Researcher: The target is the bacterial twitching motility protein PilH: MANLLIVEDSATDREYLLDMLRKAGHSTLVAASGGEGVEVARSQCPDLIFMDIVMEGGDGYLAIRALREDPATARIPVVVVSSKNQKADKMWAQLQGAKGYVVKPANAEVVLGYVDSLAGRPSP

The starting nanobody, numbered sequentially along its chain, is: QVQLVESGGGLVQPGGSLRLSCAASGFTLRIGSMGWYRQAPGKQRELVARFIDDDSTEYADSVKGRFTISGDNAKNTVYLQMNSLKPEDTAVYYCNALSLNDGEFLESDDYWGQGTQVTVSS

Co-folded model of the target and the binder:
């Protein structure tokens, strides 16, 4: 069981991930913007963040950077979720420090694989 | 084993030009990225320019319009053309290479050259 934050402004895409993670027995938190995502991460300290970077306002990468710059959240792994699948998109995520990249529509085996690999890190 | 060989540094007068090259071995630029960072004495290392592909490049604001990065995928080499050089451009310039990990995790080691000195002085 892990505590997972989903940052996604599309209600359809958000519910898709929520259903997948909840069926696997995980707790979930939600945010509809990058700024909200940073605030929730600071207060709730999730084990892993799934961050959609294609959001209205374009704030997903800014959120990743803000999380890394704050010691309270810097160790929380971030996995990008995006409809974009070009080399440059993945390179930008990697350069910002994301630990994984999921191309939409999200494959359950891939998503749960990240949870198993990354959300098992110790939390205070 | 990844190796990065930098060349093209040196001493130049203000307003002059230099062209840096970084050739990689054990690395495939077509499926990765290479770029240039610089570090002046007493300052943090900062991005100068990054090449991902012909349509995807990034520049520090301080060098936009003066520096141009380009890549040759067949040679696994990137070039930095530096024009209109200023004393503020004086630094050690480091080549960086980053592989796209198309597998499970994006976390991977990047690779650094030894650095080449660029000095802009009268």

Modeller: Every structure and effect here is computed rather than measured, with outcomes resting on a score for the predicted interface.

Researcher: The first step is S99T/L106Y. Binder S99 makes a backbone hydrogen bond to target Q94, while L106 lies against target A93, Q94 and A98 through Y101, pairing backbones with K99. What happens?

Modeller: The pair is predicted to be tolerated, without gain, so the start remains the baseline. T99 keeps its bond, but Y106 finds no stable contact. Binder F105 leaves target Y114 and S117 and takes over the pairing with target K99, so the CDR3 loop may compensate by rearranging.

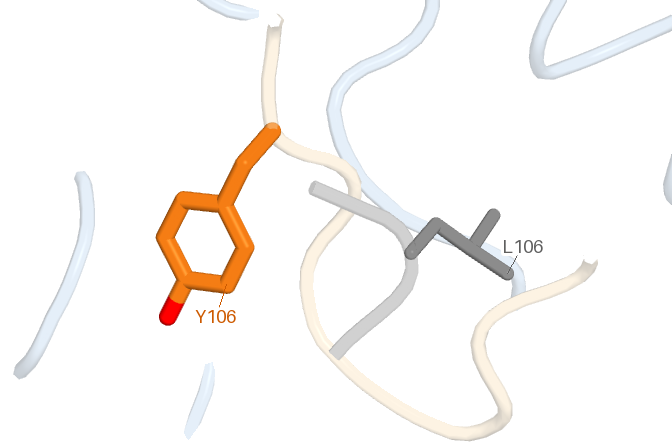
L106Y with the old binder laid onto the new pose; close-ups show old side chains in gray, new ones in orange and any target residues in blue. In every panel, a dashed line is a polar contact in that particular model; only those that persist from model to model count as bonds in the text.

Researcher: What about G32N/S56E? Binder G32 has a backbone hydrogen bond to target K87, and S56 just grazes target A88.

Modeller: It is far inferior by the score, and the binder cannot be placed reliably. Glycine may allow a close approach or backbone shape that asparagine hinders, though S56E could contribute.

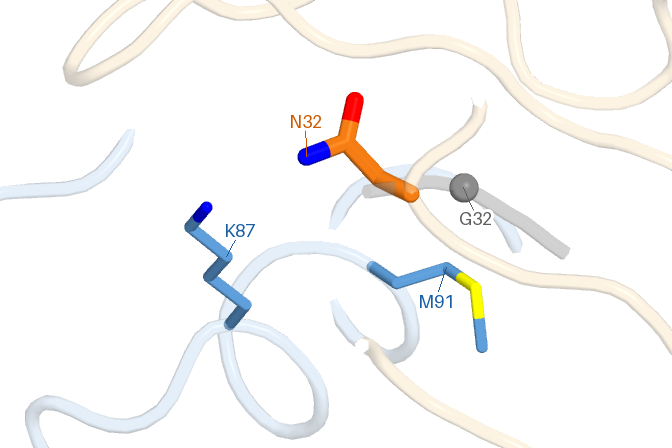
G32N with target K87 and M91.

Researcher: Next is R50K/E107D. Binder R50 rests against target L95, and E107 brushes target R121.

Modeller: This is predicted to impair binding severely, leaving no dependable pose. Both substitutions preserve charge but shorten the side chain, so reach or shape probably matters at one or both positions.

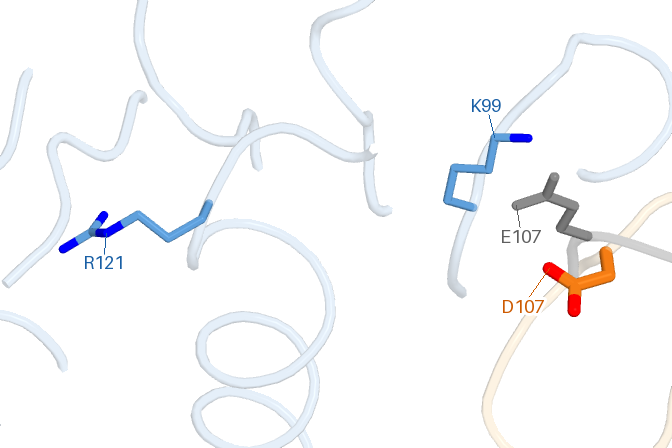
E107D with target K99 and R121.

Researcher: And G32E/R50P, at the binder positions that bond to target K87 and lean on target L95?

Modeller: Together they are predicted to be very damaging, and no clear complex emerges. Glutamate adds bulk where there was no side chain, while proline restricts the backbone and removes its hydrogen bond donor. Either could disturb the fit.

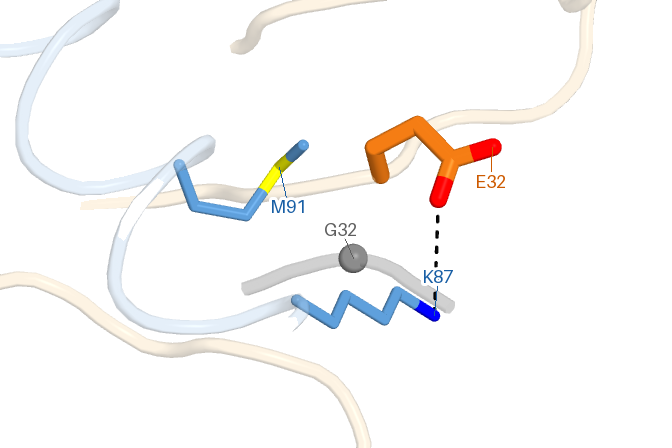
G32E with target K87 and M91.

Researcher: G32Q/L100D changes the glycine bonded to target K87 and a CDR3 leucine touching target K90 and M91. How does it fare?

Modeller: By the score it falls far below the baseline. Its placement is uncertain, but aspartate would put a charge against a nonpolar methionine, and glutamine may crowd the space around the former glycine.

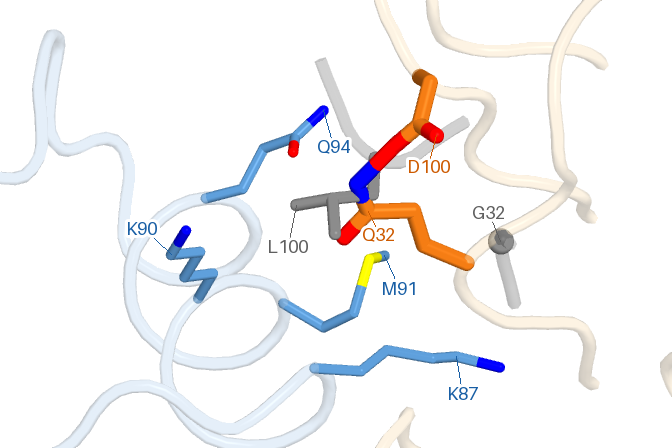
G32Q/L100D laid onto the earlier design's pose, with target K87, K90, M91 and Q94.

Researcher: In R30D/F105E, binder R30 starts with a backbone hydrogen bond to target K87, and F105 sits against target Y114, S117 and L118. What is the effect?

Modeller: Predicted binding is impaired, and the new contacts cannot be read with confidence. Glutamate seems a poor replacement for a ring lying on a largely hydrophobic patch, but its effect cannot be separated from that of R30D.

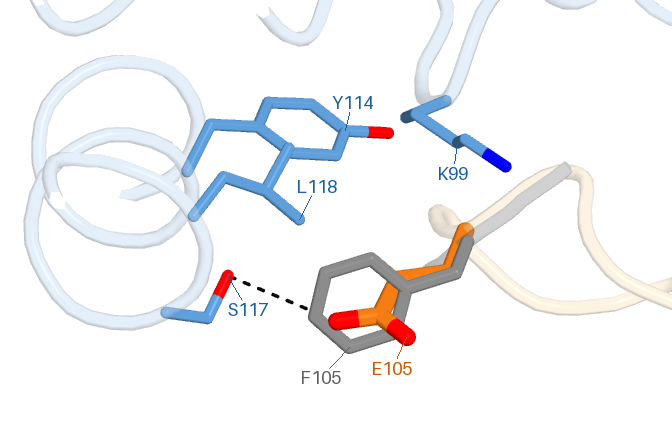
F105E with target K99, Y114, S117 and L118.

Researcher: L100F/F105L exchanges two binder side chains, the leucine on target K90 and M91 and the phenylalanine on target Y114, S117 and L118.

Modeller: The swap is inferior by the score and yields no trustworthy pose. Both positions stay hydrophobic, which suggests that size and shape also count.

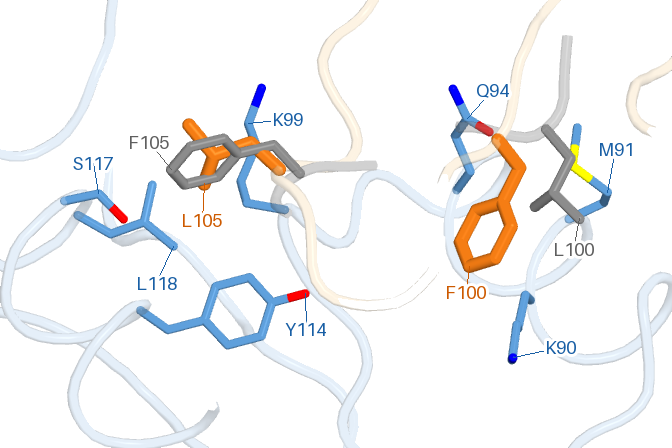
L100F/F105L with target K90, M91, Q94, K99, Y114, S117 and L118.

Researcher: How about I31T/E104V? Binder I31 only skims target K87, and E104 has a backbone hydrogen bond to target Y114.

Modeller: This step is predicted to be advantageous and becomes the baseline. T31 still only skims K87, whereas V104 packs against target Y114 and L118. Binder F105 moves off that helix onto target Q94 and K99, pairing backbones with K99. Valine plausibly suits the hydrophobic patch better than glutamate and frees the ring to settle elsewhere, although I31T may also contribute.

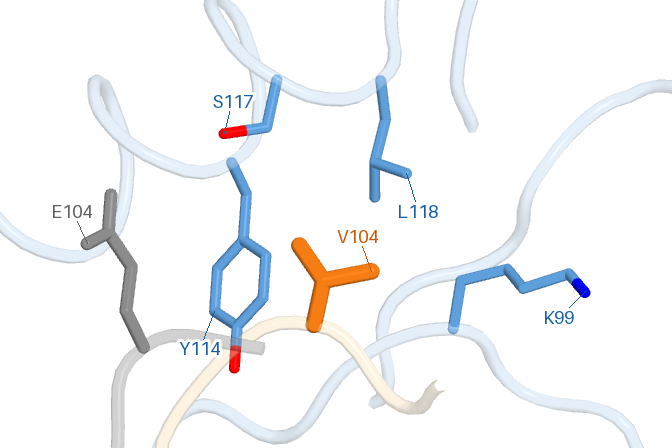
E104V with the old binder laid onto the new pose, beside target K99, Y114, S117 and L118.

Researcher: On that baseline comes G32D/L100V. Binder G32 bonds to target K87, and L100 now touches target K87, K90 and M91.

Modeller: The prediction is a severe impairment of binding, with no reliable pose. Valine may lack leucine's reach. The result also fits a need for glycine at binder position 32, though each replacement there comes with another substitution.

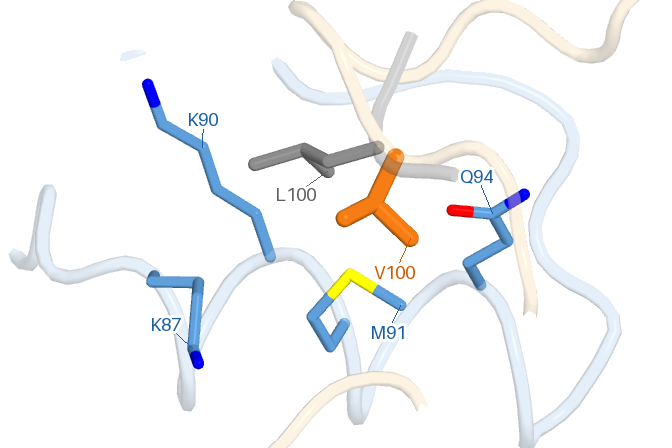
L100V laid onto the earlier design's pose, with target K87, K90, M91 and Q94.

Researcher: What does S99R/D110N do? Binder S99 has its backbone bond to target Q94, and D110 has no lasting target contact.

Modeller: It is far superior by the score, so both substitutions join the baseline. R99 keeps the same bond and N110 still makes no stable contact, so the contacts do not explain the gain. Altered local charge might favor a useful CDR3 conformation, but that is conjecture.

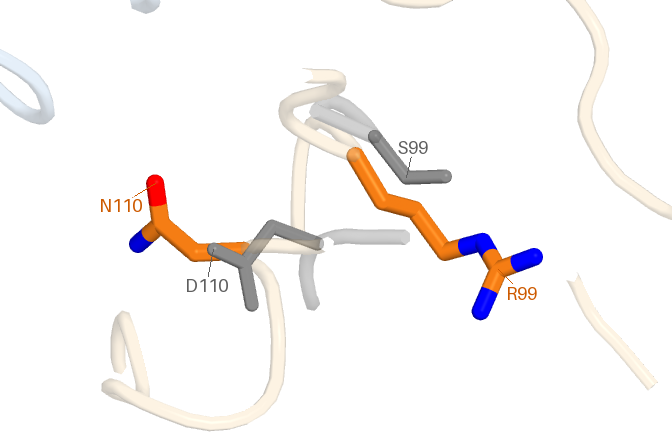
S99R/D110N, with no target residue near enough to draw.

Researcher: Then R30D/R50W, replacing the binder arginines that bond to target K87 and rest on target L95, respectively.

Modeller: That combination is predicted to be highly damaging. W50 still meets L95, but D30 hardly reaches K87. Hydrogen bonds from binder I52 to target K87 and from binder D109 to target Q94 also disappear. The bulky ring or the short aspartate may unsettle the surrounding interface.

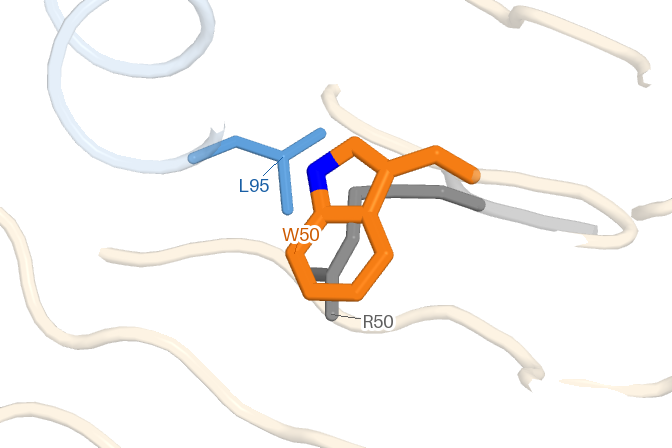
R50W with target L95.

Researcher: In E58I/V104E, binder E58 starts against target W92, and V104 against target Y114 and L118. What follows?

Modeller: Modelled binding is greatly impaired, and the pose shifts. I58 stays on W92, while E104 trades valine's packing for a backbone bond to Y114. Binder G103 loses its own bond to Y114, and F105 loses its pairing with target K99. This supports the idea that valine helps seat the loop, without clearing E58I.

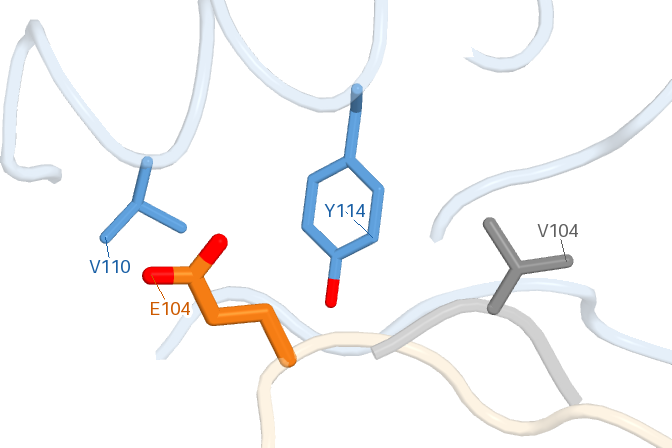
V104E with the old binder laid onto the new pose, beside target V110 and Y114.

Researcher: And R30E/D54E? Binder R30 has the backbone bond to target K87, while D54 makes no consistent contact.

Modeller: These are predicted to be tolerated, scoring about level, and the baseline stays. E30 retains the bond and E54 remains without a stable partner. A bond through the backbone need not depend on side-chain charge, which may be why the reversal is accommodated.

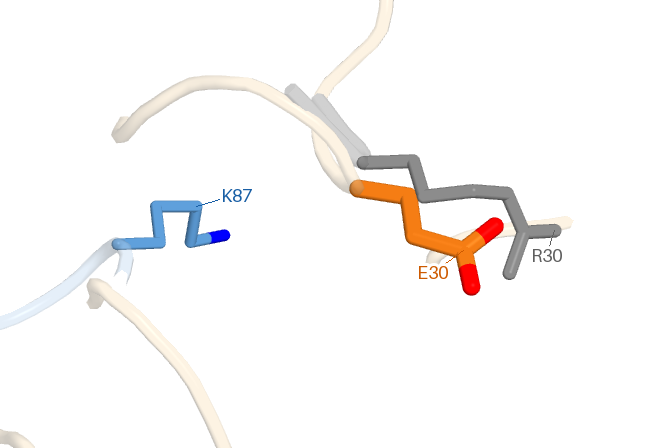
R30E with target K87.

Researcher: Now R99H/F105E. Binder R99 bonds to target Q94, and F105 covers target Q94 and A98 through Y101, pairing backbones with K99.

Modeller: The score puts this far below the baseline. H99 keeps the bond, but E105 moves to target L118, and binder L106 takes over the backbone pairing. Binder V104 loses target L118, S33 loses target M91, and D109 loses target Q94. Glutamate probably cannot fill the ring's place, though losing the arginine may also cost something.

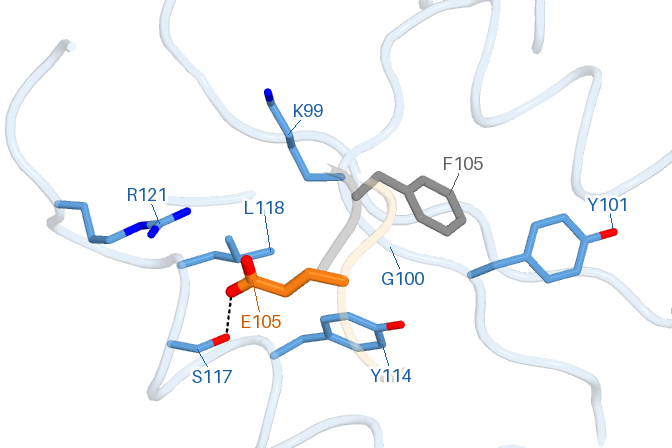
F105E with target K99, G100, Y101, Y114, S117, L118 and R121.

Researcher: I52T/F105H alters that same phenylalanine, along with binder I52, which packs against target A88 and M91 and has a backbone bond to K87. The result?

Modeller: It is predicted to be strongly damaging, and no convincing pose remains. Both replacements are smaller and more polar, so reduced hydrophobic packing at either site is a reasonable explanation.

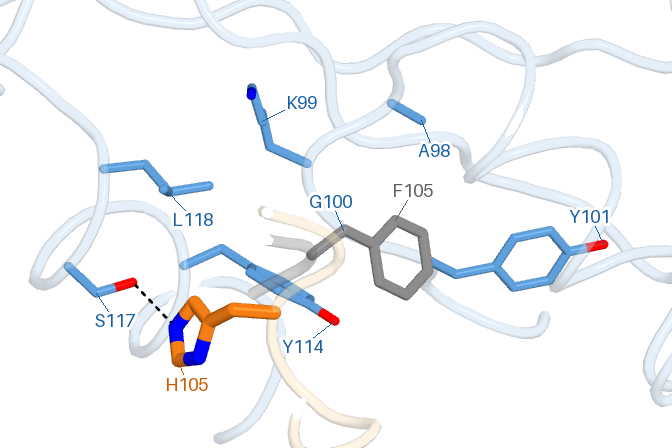
F105H with target A98, K99, G100, Y101, Y114, S117 and L118.

Researcher: What about L98T/L100K? Binder L98 contacts target M91, Q94 and L95, and L100 contacts target K90 and M91.

Modeller: This variant is markedly inferior by the score. T98 keeps M91 and L95 but loses Q94, and K100 retains only M91. Threonine may be too short, and the new lysine may be repelled by target K90.

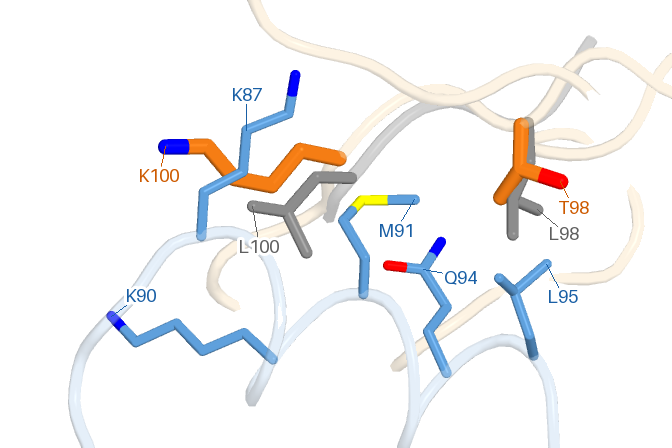
L98T/L100K with target K87, K90, M91, Q94 and L95.

Researcher: Which design comes out best overall?

Modeller: The one carrying I31T/S99R/E104V/D110N, which is far superior to the start by the score and has a confidently predicted interface: QVQLVESGGGLVQPGGSLRLSCAASGFTLRTGSMGWYRQAPGKQRELVARFIDDDSTEYADSVKGRFTISGDNAKNTVYLQMNSLKPEDTAVYYCNALRLNDGVFLESDNYWGQGTQVTVSS

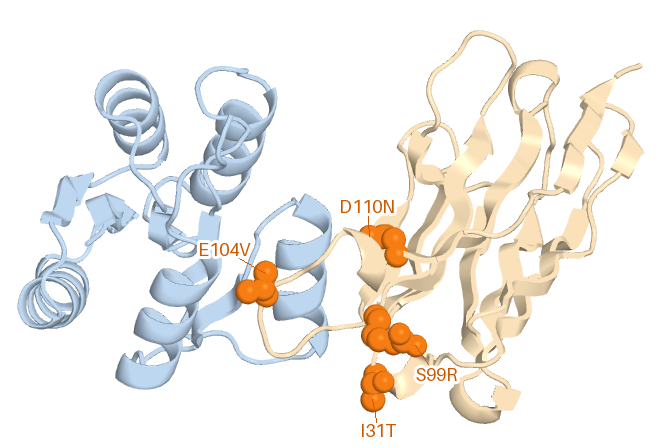
The whole final complex, with the target pale blue, the binder pale orange and side chains that differ from the start as orange spheres.

Researcher: What does PilH want from a binder?

Modeller: The predictions favor well-fitted hydrophobic side chains along the target helix from K87 to L95, supplied by binder I52, L98 and L100. Binder R50 and E58 add packing on target L95 and W92, respectively. Binder positions 30, 32 and 52 hold target K87 through backbone hydrogen bonds, with glycine favored at 32 and either arginine or glutamate accepted at 30.

In CDR3, they favor valine at 104 against target Y114 and L118, and phenylalanine at 105 along target A98 through Y101, with its backbone paired to K99. Binder R99 and N110 are favored together, for reasons the contacts leave open.

The predictions argue against adding a side chain at binder position 32, replacing R50, or putting polar or charged residues at the hydrophobic positions. Even conservative substitutions can be costly. Because every step changes two residues, the firmest warnings are those that recur, at binder G32, R50, L100 and F105.